# Designing a minibinder against a CMP/dCMP-type deaminase

The target was a CMP/dCMP-type deaminase domain-containing protein from the Microgenomates group.

Target sequence: MTNEEYMALAIKEADMAAAEGQKPFGVVVVDTDGNIVWKDHDRVRECHDPTAHGEVNAIRYLCRKMKTLSLSGFTFYTTSEPCPTCFSAMLKANVSRVIYGAKTIETASLPIPIEELNVRAKRPIQIVGGIFAKEALEQRNRLIAR

Starting binder sequence: HLSEKERRERNRKKMERRIKDLLKRVEKAENMSEKEKERVREVLLAIEYLQERFGGSSESSKSIRRLFERLKARFEKIANQ

The two are predicted to dock like this:
Amino acid sequence: MTNEEYMALAIKEADMAAAEGQKPFGVVVVDTDGNIVWKDHDRVRECHDPTAHGEVNAIRYLCRKMKTLSLSGFTFYTTSEPCPTCFSAMLKANVSRVIYGAKTIETASLPIPIEELNVRAKRPIQIVGGIFAKEALEQRNRLIAR
Amino acid sequence: HLSEKERRERNRKKMERRIKDLLKRVEKAENMSEKEKERVREVLLAIEYLQERFGGSSESSKSIRRLFERLKARFEKIANQ
Repeated sequence: MTNEEYMALAIKEADMAAAEGQKPFGVVVVDTDGNIVWKDHDRVRECHDPTAHGEVNAIRYLCRKMKTLSLSGFTFYTTSEPCPTCFSAMLKANVSRVIYGAKTIETASLPIPIEELNVRAKRPIQIVGGIFAKEALEQRNRLIAR
Repeated sequence: HLSEKERRERNRKKMERRIKDLLKRVEKAENMSEKEKERVREVLLAIEYLQERFGGSSESSKSIRRLFERLKARFEKIANQ
């Protein structure tokens, strides 16, 4: 499967998040063999937890399930650029790649591009932005405004 | 002669039918495992979602078409072995 195919799945996941009353942030996680091992979305409102973003939830679940501290070789596909909290969690978990759609919003609590954070990392993550960026941005804007 | 708006709507509906037809072909495929069918089905359902939401945009329509044609080609390679 291609980056575009995985991102399409993440965009559909973001729509499901909005239908459940959550923010429209979708996440798909792929292992070293290309298997989808996680599909989720933001659960901040559901869990009453400001850190319950799809990326953090995926890391917690996968590391616990696999009894590991490392997701080396794993790729995260996110409809929105990971926030600094999520990117720091990915660094802690040794995530290898992040592919994202739309850049972070201006009203985010800490609107720092992950590329800038990555310059400081001892083990940088491979970052690719802009996959279905227009579609991810339009979806986010439509669903947040609901 | 069709207007530009009418041509875009006709092309949009044509793509929607192509997606549905390929979904039916995936379900009927005999040379694919259920795991392979599920992977193709998931991506097709995501393409259907993108088409419904963004198929009216010229730029997005092109990206959706490329994604669909790539997936269709991969399906046919597997299913016609």

All structures and binding changes described here were computed, not measured in the lab.

## Mutant 1: R39W + F54A + S63V

In the starting binder, R39 hydrogen-bonded to the backbone of target G34, F54 lay against target E135 and Q139, and S63 touched target F132. Predicted binding was greatly reduced, so the starting sequence remained the working design. No reliable complex emerged, and the three substitutions could not be judged separately.

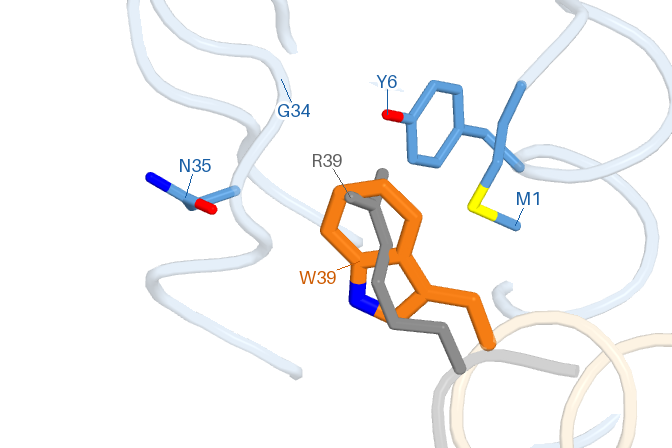
R39W near target M1, Y6, G34 and N35, with the old side chain gray, the new one orange and target residues blue. Throughout, dashed lines are the polar contacts of just the one model drawn; the discussion ignores those that don't recur across predictions.

## Mutant 2: R39S

Here only binder R39, the hydrogen-bond donor to target G34, was replaced. Predicted binding was essentially unchanged, and the arginine stayed. Serine merely grazed target M1, and binder R74 lost its contact with that methionine. The bond to G34 apparently contributed little.

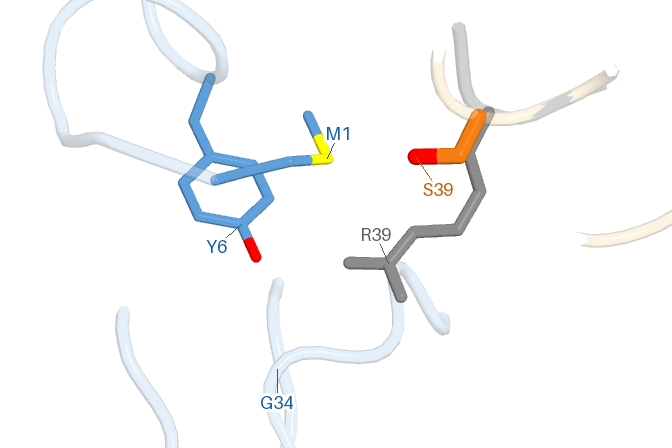
R39S beside target M1, Y6 and G34.

## Mutant 3: S57I + L67F + R70F

Binder S57, in a loop, hydrogen-bonded to target K134. On helix 3, L67 rested on target E4, E5 and F132, while R70 formed a salt bridge with E4. The mutant was expected to be a much weaker binder and was dropped. Its placement was uncertain; two new aromatic rings may have crowded helix 3 against the target.

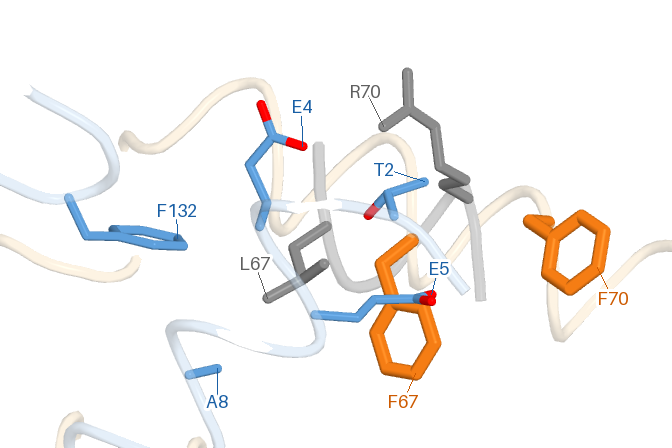
L67F and R70F, overlaid on the earlier design's pose, near target E4, E5 and F132.

## Mutant 4: E59Q + L67Y + R70L

These helix 3 substitutions replaced two salt-bridging residues, E59 (to target K134) and R70 (to target E4), along with L67, which lay on target E4, E5 and F132. Predicted affinity fell sharply, and none was kept. Again no dependable pose was found. An aromatic at binder position 67 was a suspect shared with mutant 3, though both mutants also removed R70.

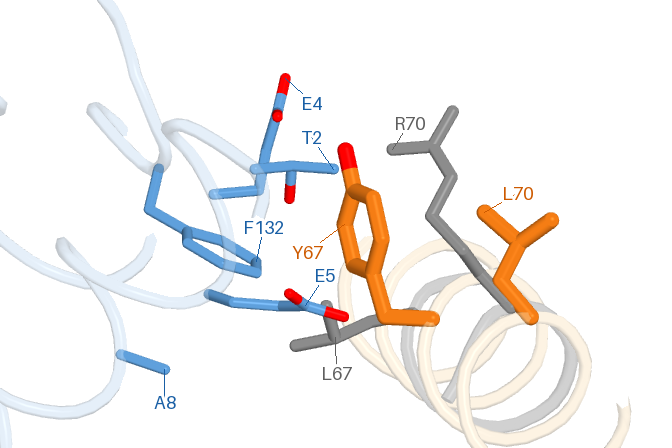
L67Y and R70L near target E4, E5, A8 and F132.

## Mutant 5: R53Q

Binder R53, on helix 2, sat close to another positive side chain, target R142. With glutamine, predicted binding improved, and this became the working design. Q53 hydrogen-bonded to R142. A neutral amide can accept a hydrogen bond from arginine, so the substitution probably exchanged repulsion for a modest attraction.

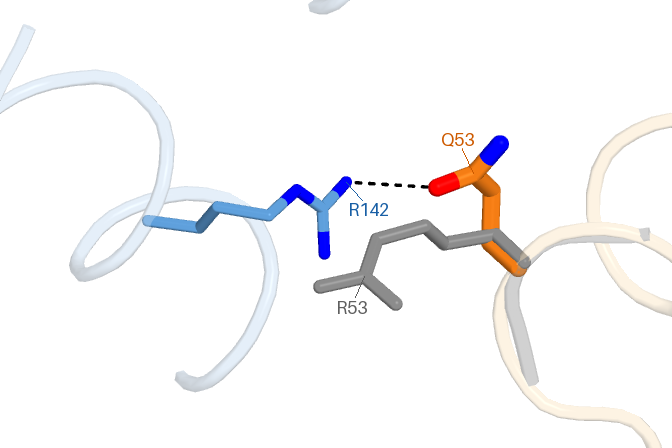
R53Q beside target R142.

## Mutant 6: F54Y + R70L + L71N

Binder F54 lay against target E135 and Q139. In the working design, R70 now only brushed target E4, as L71 did target E5. Predicted affinity held level, and the mutant was not adopted.

Y54 stayed against E135 and hydrogen-bonded to its backbone, N71 bonded to E5, and L70 lightly touched target T2 and E5. New hydrogen bonds need not pay, since polar groups must give up water to form them. The tolerance of R70L here also pointed toward the other substitutions in mutant 4.

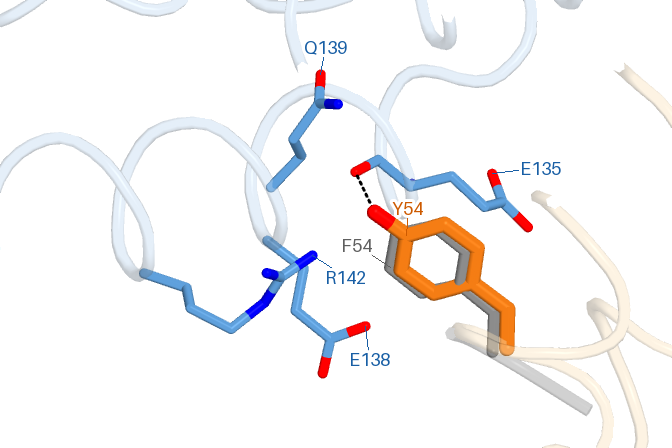
F54Y among target E135, E138, Q139 and R142.

## Mutant 7: E48R + Q53R + K72Y

Binder Q53 hydrogen-bonded to target R142, whereas E48 and K72 had no consistent target contact. Predicted binding was weaker, so the working design stood. R48 and Y72 made no lasting contact either, but R53 again faced R142, and binder Y49 lost its packing on target K12. Restored repulsion was the likeliest cause, in agreement with mutant 5.

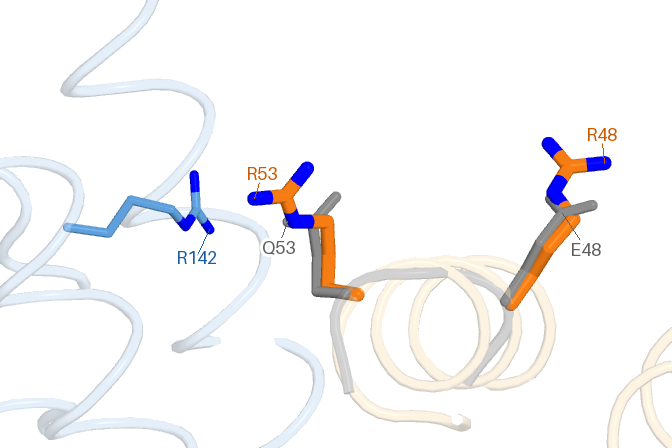
Q53R and E48R, shown with target R142.

## Mutant 8: E42D + L67V + R70V

Binder E42, on helix 2, formed a salt bridge with target K39. L67 contacted target E4, E5 and F132, and R70 just reached E4. Predicted affinity increased, and all three substitutions entered the working design.

The shorter D42 preserved the salt bridge, V67 lay on E4 and E5, and V70 skimmed target T2. No added contact explained the gain. Smaller side chains may have let the helices settle more comfortably, but no single substitution could be credited.

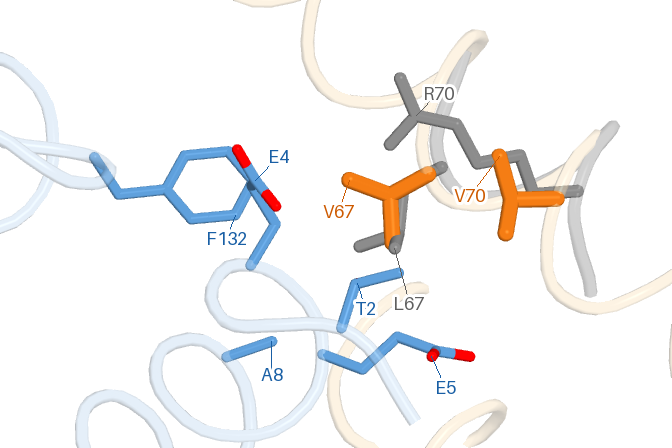
L67V and R70V near target T2, E4, E5 and F132.

## Mutant 9: E52R

This substitution reversed the charge of binder E52, a helix 2 residue with no persistent target contact. Predicted binding stayed about the same, and E52 was retained. Arginine found no partner either, so charge at this position seemed to matter little.

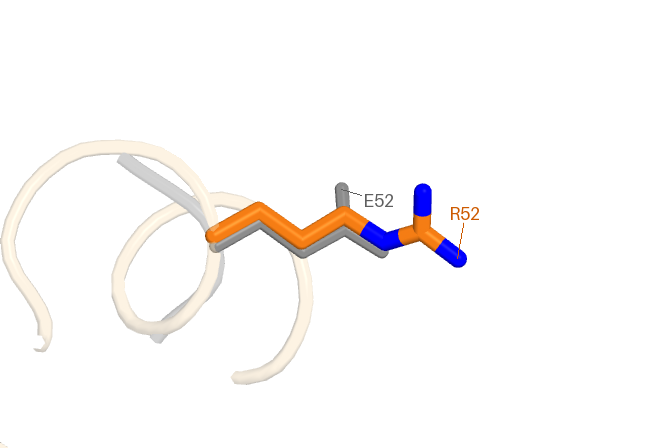
E52R, with no target residue close enough to be drawn.

## Mutant 10: S63R

Binder S63, on helix 3, by now made only glancing contact with target F132. The arginine mutant was expected to bind about equally well and was not taken forward. R63 nevertheless lay against F132 and formed a salt bridge with target E135. The cost of desolvating and ordering a long, charged side chain may have offset these contacts.

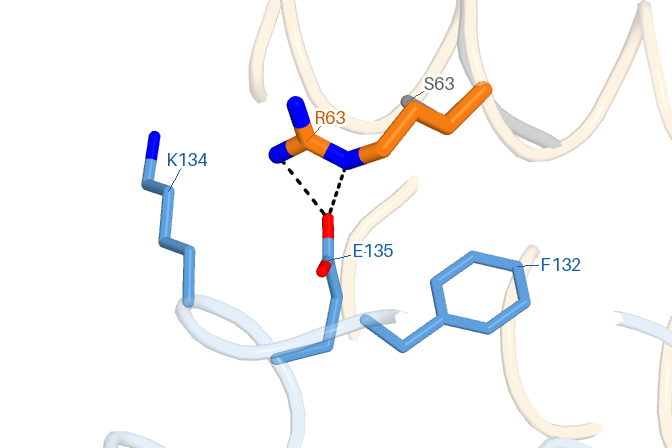
S63R beside target F132, K134 and E135.

## Mutant 11: R39Y + G56H + S63R

Binder R39 bonded to the backbone of target G34, the loop residue G56 had no regular target contact, and S63 brushed target F132. Predicted binding was stronger, making this triple mutant the working design.

Y39 spread across target M1, E5, Y6 and I36 and hydrogen-bonded to E5, while binder V43 lost contact with M1. R63 again engaged target F132 and E135, and H56 found no steady partner. Tyrosine suited this partly nonpolar patch, offering a ring for packing and a hydroxyl for bonding. Since S63R alone had been neutral, R39Y was the most plausible contributor, although it was never tested alone.

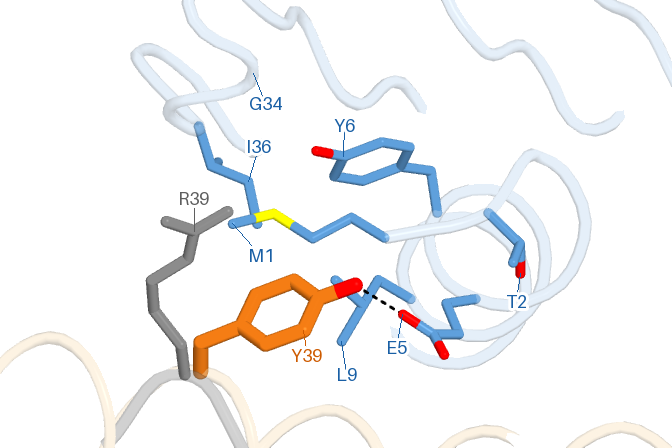
R39Y among target M1, E5, Y6, G34 and I36.

## Mutant 12: K35S

Binder K35, on helix 2, hydrogen-bonded to target N35. Serine left predicted affinity about where it was, and the lysine remained. S35 made no stable contact, suggesting that this peripheral bond was dispensable.

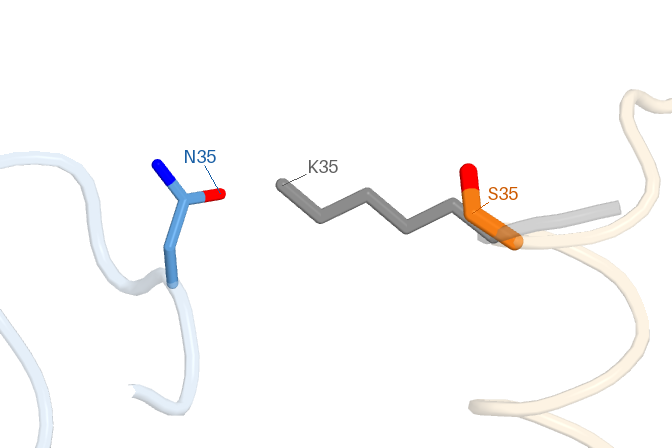
K35S beside target N35.

## Mutant 13: K35V + D42E + A46L

All three positions lay on binder helix 2: K35 bonded to target N35, D42 paired with target K39, and A46 nestled against target A8, L9 and K12. The mutant was expected to bind far more weakly and was discarded.

V35 and E42 had no steady contacts, and L46 touched only A8 and L9. Binder Y39 lost target Y6 and I36, and V43 lost L9, while new contacts appeared around binder positions 54 to 59. Leucine may have wedged the helix out of place. Both K35S and E42 had been tolerated earlier, which added to that suspicion.

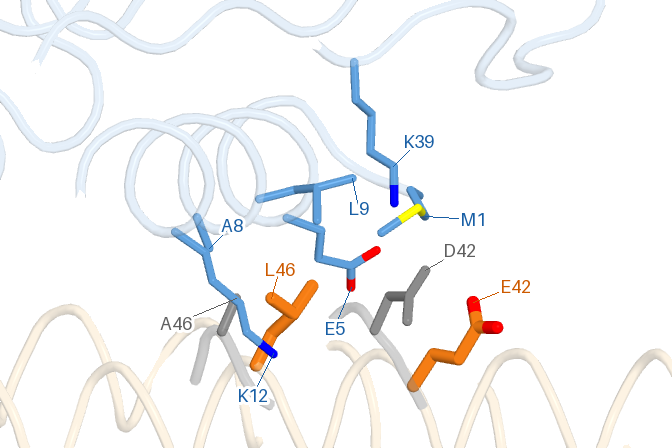
A46L and D42E near target A8, L9, K12 and K39.

## Mutant 14: A46V

This mutant added just two methyl groups to binder A46, which sat against target A8, L9 and K12. Predicted binding was much weaker, so alanine stayed.

V46 kept A8 and K12 but lost L9. Binder Y39 slipped off target E5 and Y6, and Y49 left target I11 while gaining a hydrogen bond to target R142. Together with mutant 13, this suggested that the helices met too closely here for a larger side chain. Valine's lower helix propensity may have added to the cost.

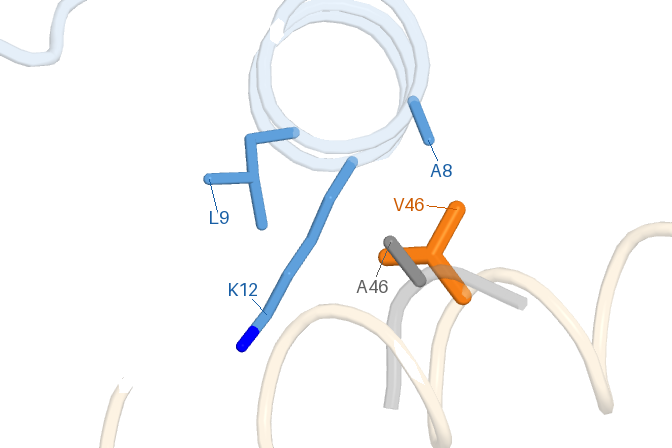
A46V against target A8, L9 and K12.

## Mutant 15: Y49T + Q53E + L71K

Binder Y49 lay across target I11, K12 and D15 and hydrogen-bonded to D15 and Q139. Q53 now only grazed target R142, and L71 grazed target E5. Predicted affinity decreased steeply, and the working design was left as it was.

T49 scarcely reached K12. E53 formed a salt bridge with R142 but also approached the like charge of D15, and K71 brushed target M1 and E5. Binder Y39 lost its hold on target E5 and Y6. Removing Y49, which linked two target helices, was probably the main cost, though the mutant did not isolate it.

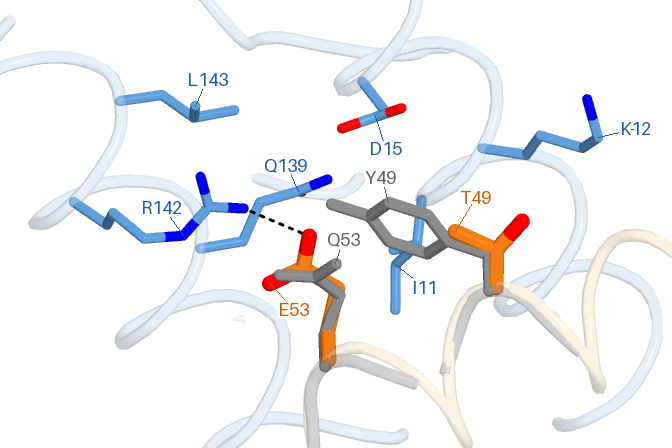
Y49T and Q53E near target I11, K12, D15, Q139 and R142.

## Mutant 16: L50A + F54D + E59V

Binder L50 occupied a nonpolar patch formed by target A8, I11 and F132. F54 covered target E135 and Q139, and E59 paired with target K134. Predicted binding dropped severely, and the mutant was set aside. No trustworthy pose was obtained. Alanine may have left a cavity and aspartate may have repelled E135, but these effects could not be separated.

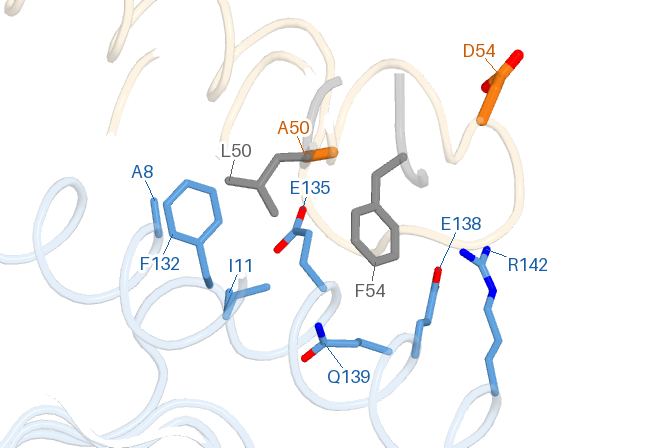
L50A and F54D, overlaid on the earlier design's pose, near target A8, I11, F132, E135 and Q139.

## Mutant 17: S57L

The binder's loop residue S57 hydrogen-bonded to target K134. Leucine made no clear difference to predicted binding and was not kept. L57 only skimmed K134, and binder E59 lost its salt bridge to the same lysine. Neither polar contact therefore appeared essential.

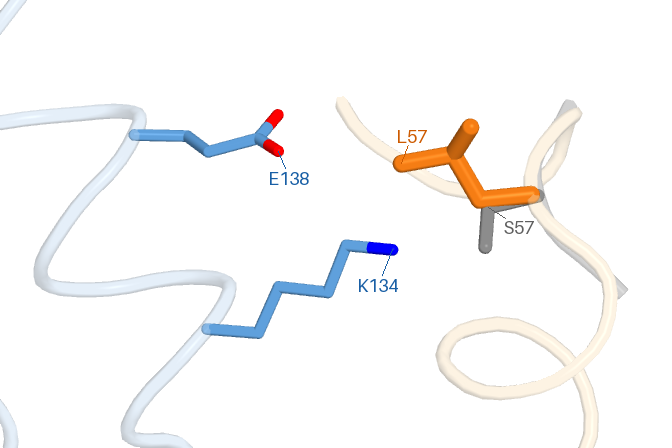
S57L near target K134 and E138.

## Mutant 18: D42Y + S60Y + R63K

Binder D42 formed a salt bridge with target K39. On helix 3, S60 sat against target E135 and hydrogen-bonded to it, while R63 contacted both E135 and F132. A far weaker binder was predicted, and no substitution was carried forward. The complex could not be modelled with confidence. Either tyrosine might have been too bulky for a site that had held a small polar residue.

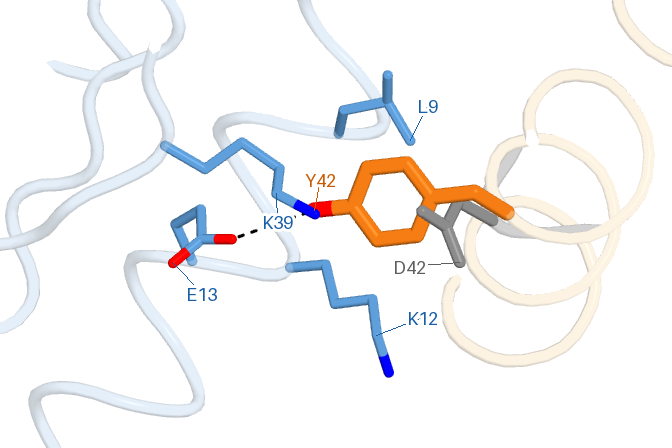
D42Y near target L9, K12, E13 and K39.

## Mutant 19: F54L

Binder F54 rested on target E135 and Q139. With leucine, predicted binding was effectively unchanged, and phenylalanine was retained. L54 contacted both residues as well as target E138. Like the tyrosine in mutant 6, it suggested that a sizeable side chain with nonpolar surface was enough to cover the aliphatic parts of these residues.

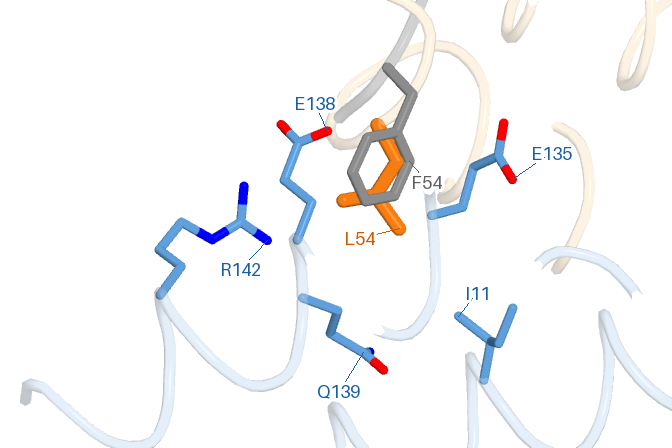
F54L among target I11, E135, E138, Q139 and R142.

## The final design and what the predictions favored

The best design was mutant 11, carrying R39Y + E42D + R53Q + G56H + S63R + L67V + R70V relative to the start. Its predicted binding was far stronger than that of the starting binder, and its interface was modelled with confidence.

Final binder sequence: HLSEKERRERNRKKMERRIKDLLKRVEKAENMSEKEKEYVRDVLLAIEYLQEQFGHSSESSKRIRRVFEVLKARFEKIANQ

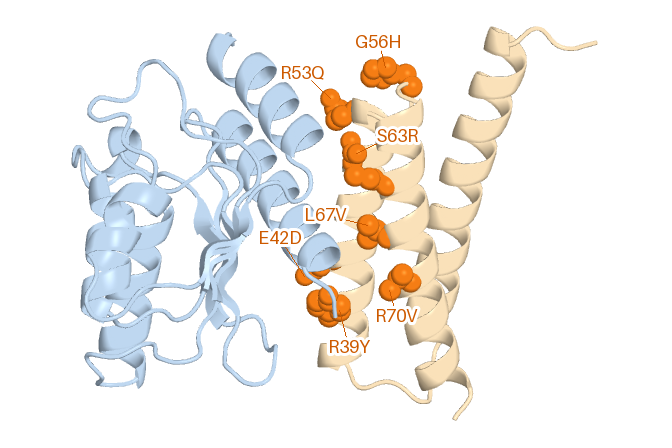
The final complex, with the target pale blue, the binder pale orange and the side chains that differ from the start as orange spheres.

The predictions favored a close fit of binder helix 2 against the target's N-terminal helix and the region from F132 to Q139. The clearest requirement was a small side chain at binder position 46, where alanine met target A8, L9 and K12. Evidence from combined substitutions also supported Y49 reaching target D15 and Q139, L50 on target A8, I11 and F132, and a large residue such as phenylalanine, tyrosine or leucine at 54.

Around this core, the favored binder had neutral glutamine at 53 beside target R142, tyrosine at 39 on the patch around target M1 and Y6, and aspartate at 42 opposite target K39. On helix 3, it had serine at 60 against target E135 and compact valines at 67 and 70. Individual substitutions at binder positions 35, 52, 57 and 63 mattered little, even when polar contacts were made or broken.

The predictions argued most directly against extra bulk at binder position 46 and positive charge at 53. Less certainly, they disfavored shrinking 49 or 50, alanine or aspartate at 54, and aromatic rings at 42, 60 or 67.